Shaping a nanobody against an Asp23/Gls24 family protein

The binder covers a patch of helices and neighboring loops on an Asp23/Gls24 family envelope stress response protein from a Chloroflexota bacterium. Valine, isoleucine and leucine form an oily center, bordered by charged side chains and glycine backbone. All structures and binding outcomes here are computed, and none has been tested experimentally.

Target: MSEQLGTVTVAPDVIREIVRQTARAIPGVARMDTFQSPRVNRLLTARAATGIALDLDADLATIDLFIIAEPDAPMLSLGQTLQREIQRAVEDGLGMSVKQINVHIEDVADRFATTPE

Starting nanobody: QVKLEESGGGLVQAGGSLRLSCAASERLSNFAALAWFRQAPGAEREFVAVIIFSNGNTYYADSVKGRFTISRDNAKVTVYLQMNNLKREDTAVYFCAVLRKRGLLLSGERKTYWGQGTQVTVSS

The predicted pose of the binder on its target:
Amino acid sequence: MSEQLGTVTVAPDVIREIVRQTARAIPGVARMDTFQSPRVNRLLTARAATGIALDLDADLATIDLFIIAEPDAPMLSLGQTLQREIQRAVEDGLGMSVKQINVHIEDVADRFATTPE
Amino acid sequence: QVKLEESGGGLVQAGGSLRLSCAASERLSNFAALAWFRQAPGAEREFVAVIIFSNGNTYYADSVKGRFTISRDNAKVTVYLQMNNLKREDTAVYFCAVLRKRGLLLSGERKTYWGQGTQVTVSS
Repeated sequence: MSEQLGTVTVAPDVIREIVRQTARAIPGVARMDTFQSPRVNRLLTARAATGIALDLDADLATIDLFIIAEPDAPMLSLGQTLQREIQRAVEDGLGMSVKQINVHIEDVADRFATTPE
Repeated sequence: QVKLEESGGGLVQAGGSLRLSCAASERLSNFAALAWFRQAPGAEREFVAVIIFSNGNTYYADSVKGRFTISRDNAKVTVYLQMNNLKREDTAVYFCAVLRKRGLLLSGERKTYWGQGTQVTVSS
């Protein structure tokens, strides 16, 4: 059993980055939540830095993303849009299957800094 | 089985540029993606950049975005990493790696094929 085979594969890091950038492009997502809490220590440190937790079983991916939403985002439809677009990006781009995408909206951003007048 | 050969590393002053090359032993269309990773002494390997061959999309680590550009040449079966405005923290061994195409589900198909690495050293 070699830990290097599991830790040197390209797929987890690539998938996390595709997911992160796909999520950041969707209206209603202000930013990724890169919170680094000891309470999430069952997750890899790399996912705390990216806001993405990824569990791979062969080509079957379970994805948890942690985001900060914009104040006016319709939360249910935002979550559904994130699930759809991330599934498309991972499946169409890399040929992987997505088992589950969990969207965690951790906070809402303050948008008052953008002056409408 | 798949052979990758990195080249283009070396010693460069901060602010300078290098272009790394990763030549593959198979057509790039056989792969889903090619990625660059780097590892500094005593550190964990970190993602640098990736190109997705099905659609040409590129993705970059935040630490290199705007300074590094990944590109490909299908005829030369080569992927490049153009590194501009290099900093001391970019010093590392750089590895290229490929991911097999969609639908390769046999045991071991998602294992990464790695090159030997090429050293990049950025001096002050």

Numbering runs sequentially along each chain, without an antibody scheme. Residues are the nanobody's unless marked as the target's, and each step modifies, and is compared with, the best design so far.

Step 1. Ser54 grazes target Asp92 and Gly93, while Tyr59 lies against target Ile18 and Gln21. What follows from aspartate in place of Ser54 and lysine in place of Tyr59?

Prediction: Computed binding drops sharply, and no reliable pose emerges. Losing the ring's packing, or setting an acid beside target Asp92, could be responsible.

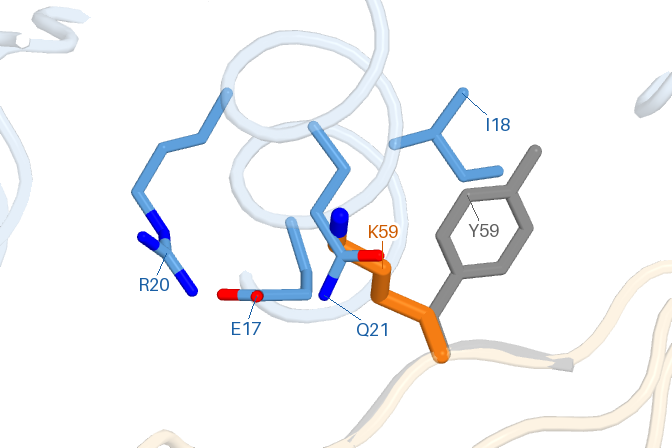
Lysine in place of Tyr59, overlaid on the earlier pose near target Ile18 and Gln21, with old side chain gray, new orange and target blue. Each close-up shows one of several predicted models, with close polar atoms joined by dashes; the text follows the consensus of the predictions, so the two can differ.

Step 2. Arg102, in CDR3, rests on target Gly95. How does leucine there fare, with serine in place of Tyr59?

Prediction: The calculation strongly disfavors the pair and cannot place the nanobody confidently. Serine is probably too small to cover target Ile18, though either mutation may contribute.

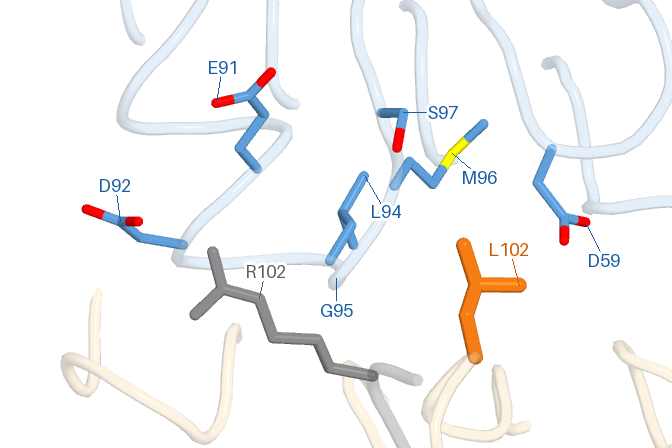
Leucine in place of Arg102, near target Asp59 and Gly95.

Step 3. What about glycine in place of Ser54, beside target Asp92, and valine in place of Gly103, which makes no lasting contact?

Prediction: Predicted affinity decreases greatly, leaving the pose uncertain. Contacts explain little, but adding or removing glycine can alter a loop's shape.

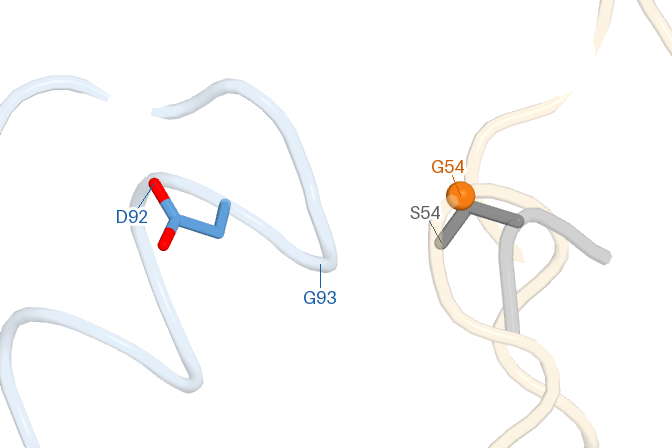
Glycine in place of Ser54, near target Asp92 and Gly93.

Step 4. Arg110 forms a salt bridge with target Asp59 and hydrogen bonds to the backbone of target Leu94 and Gly95. What does histidine there do, with arginine in place of Tyr59?

Prediction: The pair is predicted to be severely deleterious, with no dependable pose. Every design lacking Tyr59 has fared badly, suggesting that its ring matters, although each carries another mutation.

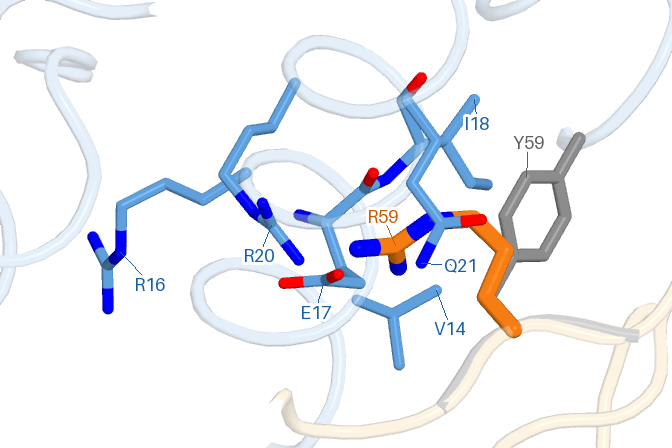
Arginine in place of Tyr59, overlaid on the earlier pose near target Glu17, Ile18 and Gln21.

Step 5. Leu99 meets target Val10 and Ala11, while Lys111 has no steady partner. What happens with serine in place of Leu99 and isoleucine in place of Lys111?

Prediction: Computed binding goes down. The pose shifts, Ser99 loses touch with the target, and Arg110 gives up its backbone hydrogen bonds. Ile111 reaches target Val8, and Phe37 and Phe47 reach target Val14, apparently without compensating.

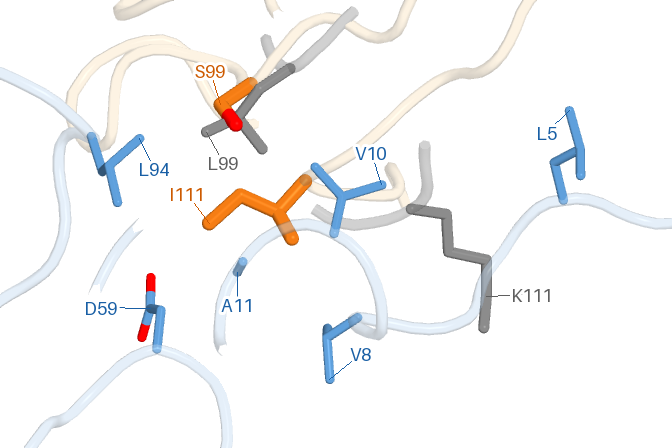
Serine in place of Leu99 and isoleucine in place of Lys111, near target Val8, Val10 and Ala11.

Step 6. Ile52, in CDR2, sits against target Gly93. How does the calculation treat histidine there, with asparagine in place of Tyr59?

Prediction: It disfavors them. The nanobody docks differently, with both new residues hydrogen bonding to target Asp59 and His52 also to target Ser97. These polar contacts seem a poor exchange for the original packing.

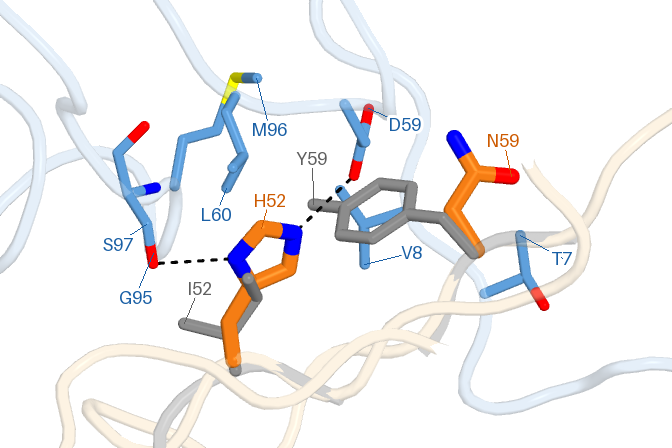
Histidine in place of Ile52 and asparagine in place of Tyr59, with the old binder overlaid on the new pose near target Asp59 and Ser97.

Step 7. Ala97 contacts target Val10, and Leu105 has no stable contact. What comes of leucine in place of Ala97 and tyrosine in place of Leu105?

Prediction: Predicted affinity decreases. Leu97 only brushes target Val10, Tyr105 finds no partner, and the shifted pose separates Val50 from target Val14. Position 97 may lack room for leucine.

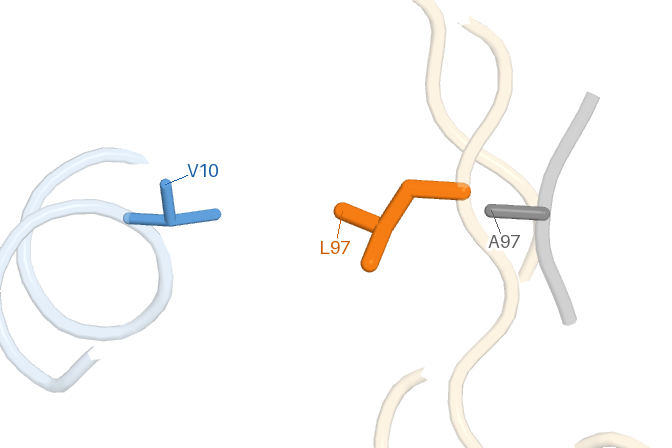
Leucine in place of Ala97, beside target Val10.

Step 8. Thr112 lies along target Thr9 and Val10, hydrogen bonding to the latter's backbone. What is the effect of isoleucine in place of both Thr112 and the noncontacting Leu104?

Prediction: Computed binding falls steeply. In a shifted pose, Ile112 meets target Thr7, Val10 and Ala11, while Ile104 remains unengaged. The hydrogen bond, which an isoleucine side chain cannot supply, disappears and is the likeliest cost.

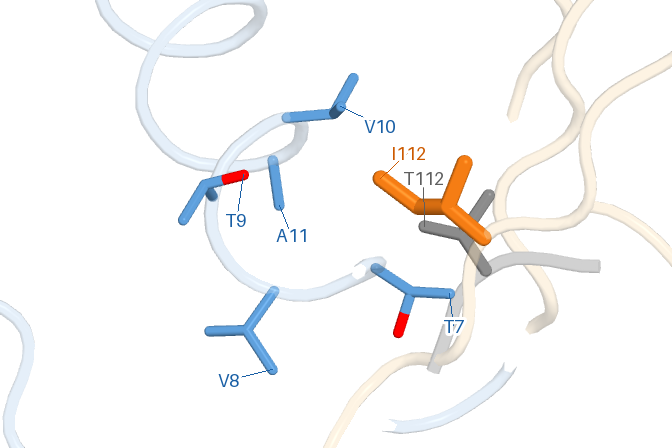
Isoleucine in place of Thr112, near target Thr7, Val10 and Ala11.

Step 9. Arg102 touches target Gly95, and Arg110 pairs with target Asp59. What results from asparagine in place of Arg102 and threonine in place of Arg110?

Prediction: The pair is predicted to be roughly neutral and is not kept. Asn102 skims target Gly95 and Thr110 disengages, but a shift brings Phe37 and Leu99 onto target Val14, perhaps offsetting the loss. Arg110 looks dispensable, which points further toward Tyr59 in step 4.

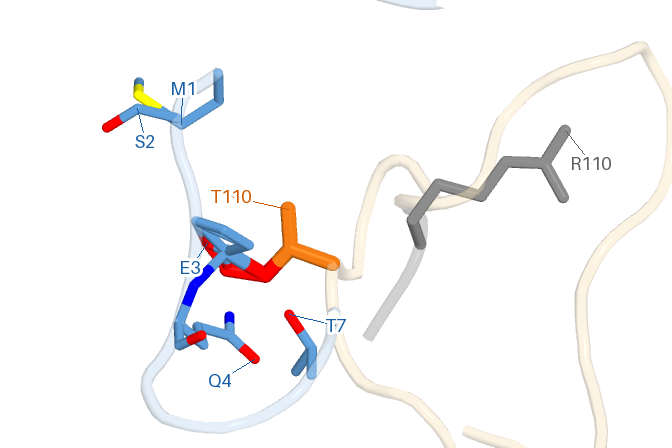
Threonine in place of Arg110, with the old binder overlaid on the new pose near target Glu3, Gln4 and Thr7.

Step 10. Ala33, in CDR1, just grazes target Leu94. How does valine there perform, with isoleucine in place of the unengaged Leu105?

Prediction: The calculation disfavors this design. Val33 settles against target Leu94 and Ile105 stays free, but Leu99 leaves target Ala11 and Thr112 leaves target Thr9. With small gains elsewhere too, the contacts give no clear explanation.

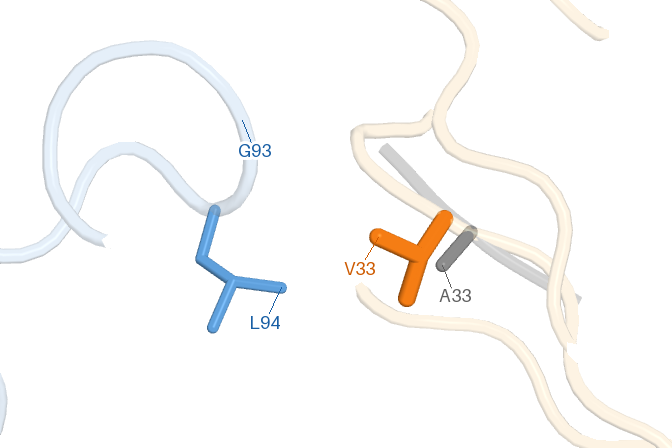
Valine in place of Ala33, near target Gly93 and Leu94.

Step 11. And leucine in place of Ala33, at the edge of target Leu94, with serine in place of the noncontacting Leu106?

Prediction: Predicted affinity increases, making this the best design so far. Leu33 reaches target Val14 and Arg102 meets target Asp59, though Arg110 loses its bond to target Gly95. Leucine's reach into the oily center, longer than valine's, plausibly helps. Ser106 makes no contact but could act indirectly.

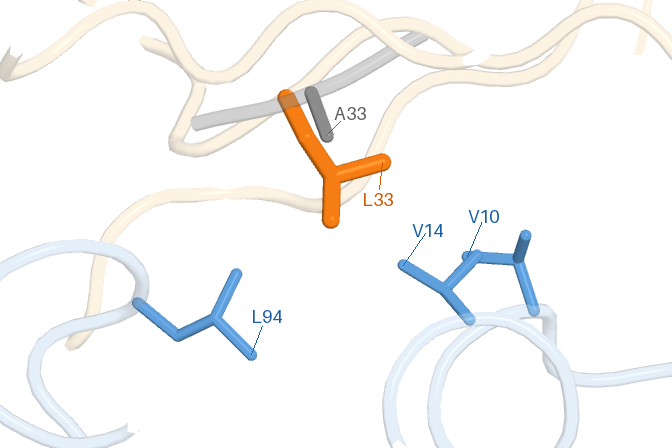
Leucine in place of Ala33, near target Val10, Val14 and Leu94.

Step 12. Gly108 and Glu109 both brush target Ala58, and Glu109 also target Thr9. What happens with tyrosine in place of Gly108 and phenylalanine in place of Glu109?

Prediction: Computed binding goes far down. Phe109 leans on target Ala58 and Tyr108 skims target Asp59, while Thr112 parts from target Thr9 and Trp114 loses its hydrogen bond to target Val8. The rings may displace this end of CDR3.

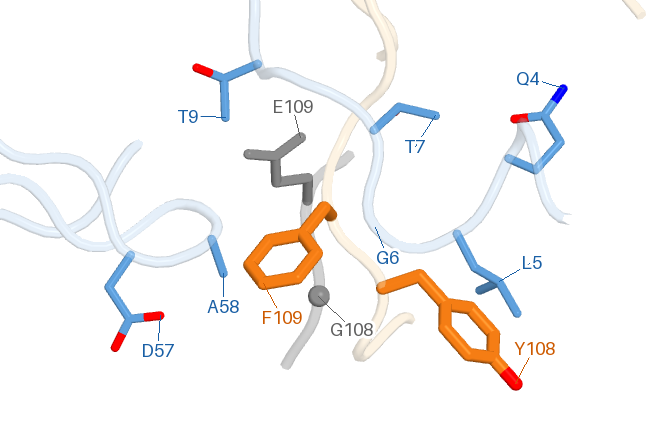
Tyrosine in place of Gly108 and phenylalanine in place of Glu109, near target Thr9 and Ala58.

Step 13. Ser54 now hydrogen bonds to the backbone of target Asp92 and Gly93. What does glycine there yield, with tyrosine in place of the unpartnered Ser107?

Prediction: The pair is strongly disfavored by the calculation, and no trustworthy pose results. Together with step 3, this suggests that position 54 needs a side chain able to donate hydrogen bonds.

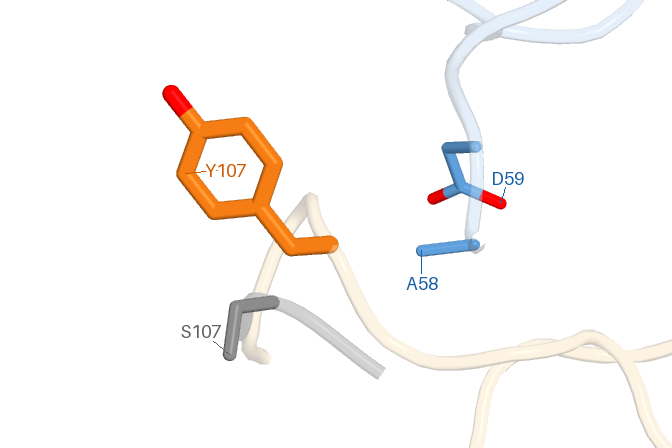
Tyrosine in place of Ser107, near target Ala58 and Asp59.

Step 14. Ile52 now touches target Gly93 and Leu94, and Thr112 still bonds to target Val10. What about leucine in place of Ile52 and aspartate in place of Thr112?

Prediction: Computed binding goes up, and both mutations carry forward. Leu52 contacts target Ile18 and Gly93, Asp112 preserves the backbone hydrogen bond, and Lys111 takes over from Arg110 in pairing with target Asp59. Leucine may fit the oily patch better, though the contributions cannot be separated.

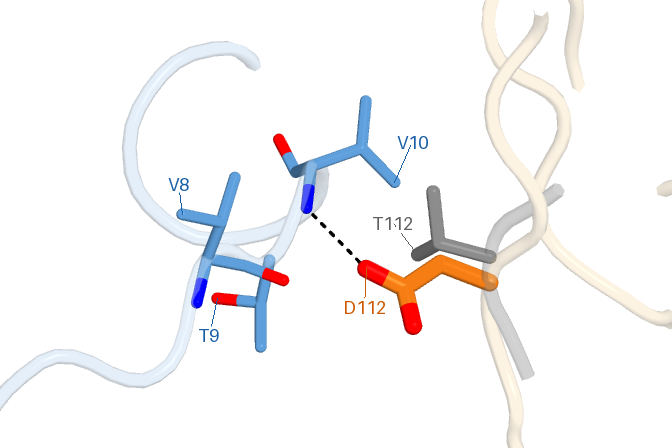
Aspartate in place of Thr112, near target Thr9 and Val10.

Step 15. Ser54 bonds to the backbone of target Asp92 and Gly93, while Gly108 now has no steady contact. How does arginine in place of each fare?

Prediction: The pair is predicted to be beneficial and joins the best design so far. Arg54 keeps the bond to target Asp92 and stretches across target Gly93 and Gly95, while Leu33 gains target Val10. A long, positive donor probably suits the backbone oxygens at this helix end. Arg108 finds no partner.

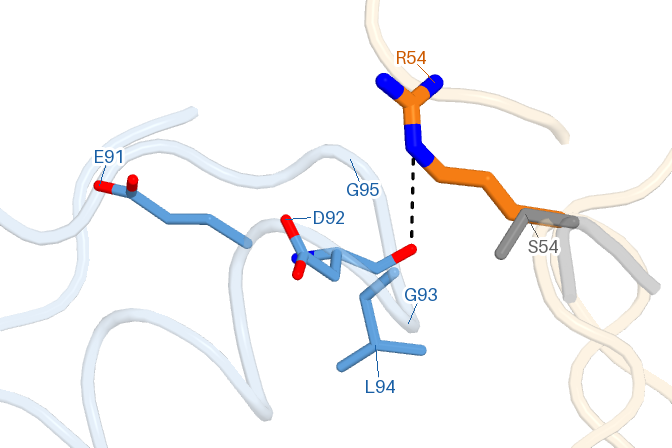
Arginine in place of Ser54, near target Asp92, Gly93 and Gly95.

Step 16. Val98 lightly touches target Val10, and Ser107 has no lasting contact. What follows from leucine in place of Val98 and aspartate in place of Ser107?

Prediction: Predicted affinity is essentially unchanged, so neither is kept. Neither new residue engages the target, and Leu99 regaining target Ala11 may balance Leu33 losing target Val10.

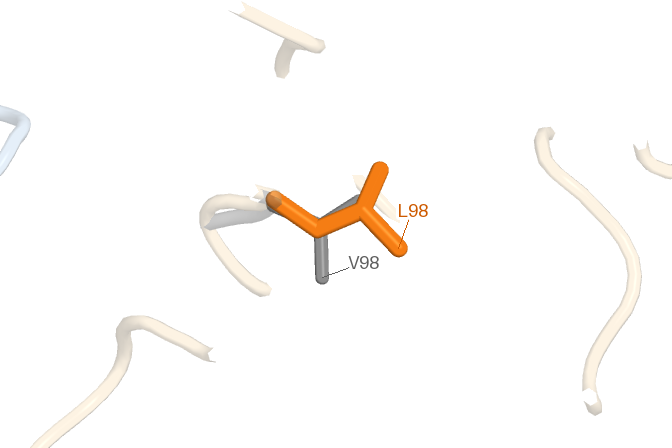
Leucine in place of Val98, with no target residue close enough to draw.

The best design overall comes from step 15 and carries Leu33, Leu52, Arg54, Ser106, Arg108 and Asp112. Its modelled interface is confident, and its predicted binding far exceeds that of the start.

Final nanobody: QVKLEESGGGLVQAGGSLRLSCAASERLSNFALLAWFRQAPGAEREFVAVILFRNGNTYYADSVKGRFTISRDNAKVTVYLQMNNLKREDTAVYFCAVLRKRGLLSSRERKDYWGQGTQVTVSS

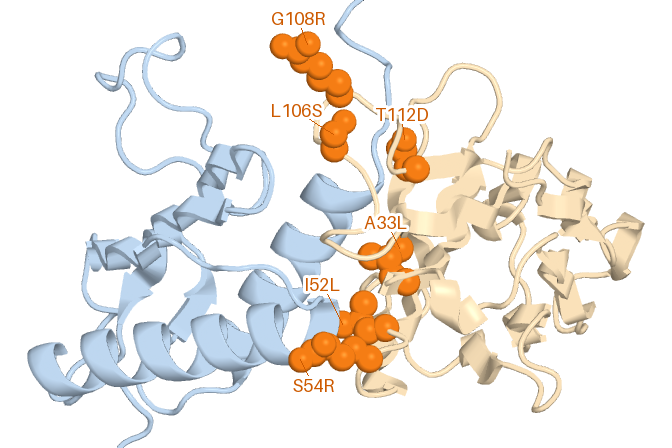
The final complex, with target pale blue, binder pale orange and mutated side chains as orange spheres.

The predictions favor hydrophobic cover for target Val10, Val14, Ile18 and Leu94, supplied by Leu33, Phe37, Val50, Leu52 and the ring of Tyr59. They favor a donor such as arginine at position 54, facing the backbone of target Asp92, and a small polar residue at 112 beside target Val10. At the rim, the final model pairs Asp62 with target Arg20 and Arg24, and Lys111 with target Asp59, although a salt bridge at that last site appears optional.

Since mutations come in pairs, the cautions are inferences: avoid replacing Tyr59 with polar or charged residues, glycine or aspartate at 54, extra bulk at 97, serine at 99, isoleucine at 112, and aromatic rings at 108 and 109 together.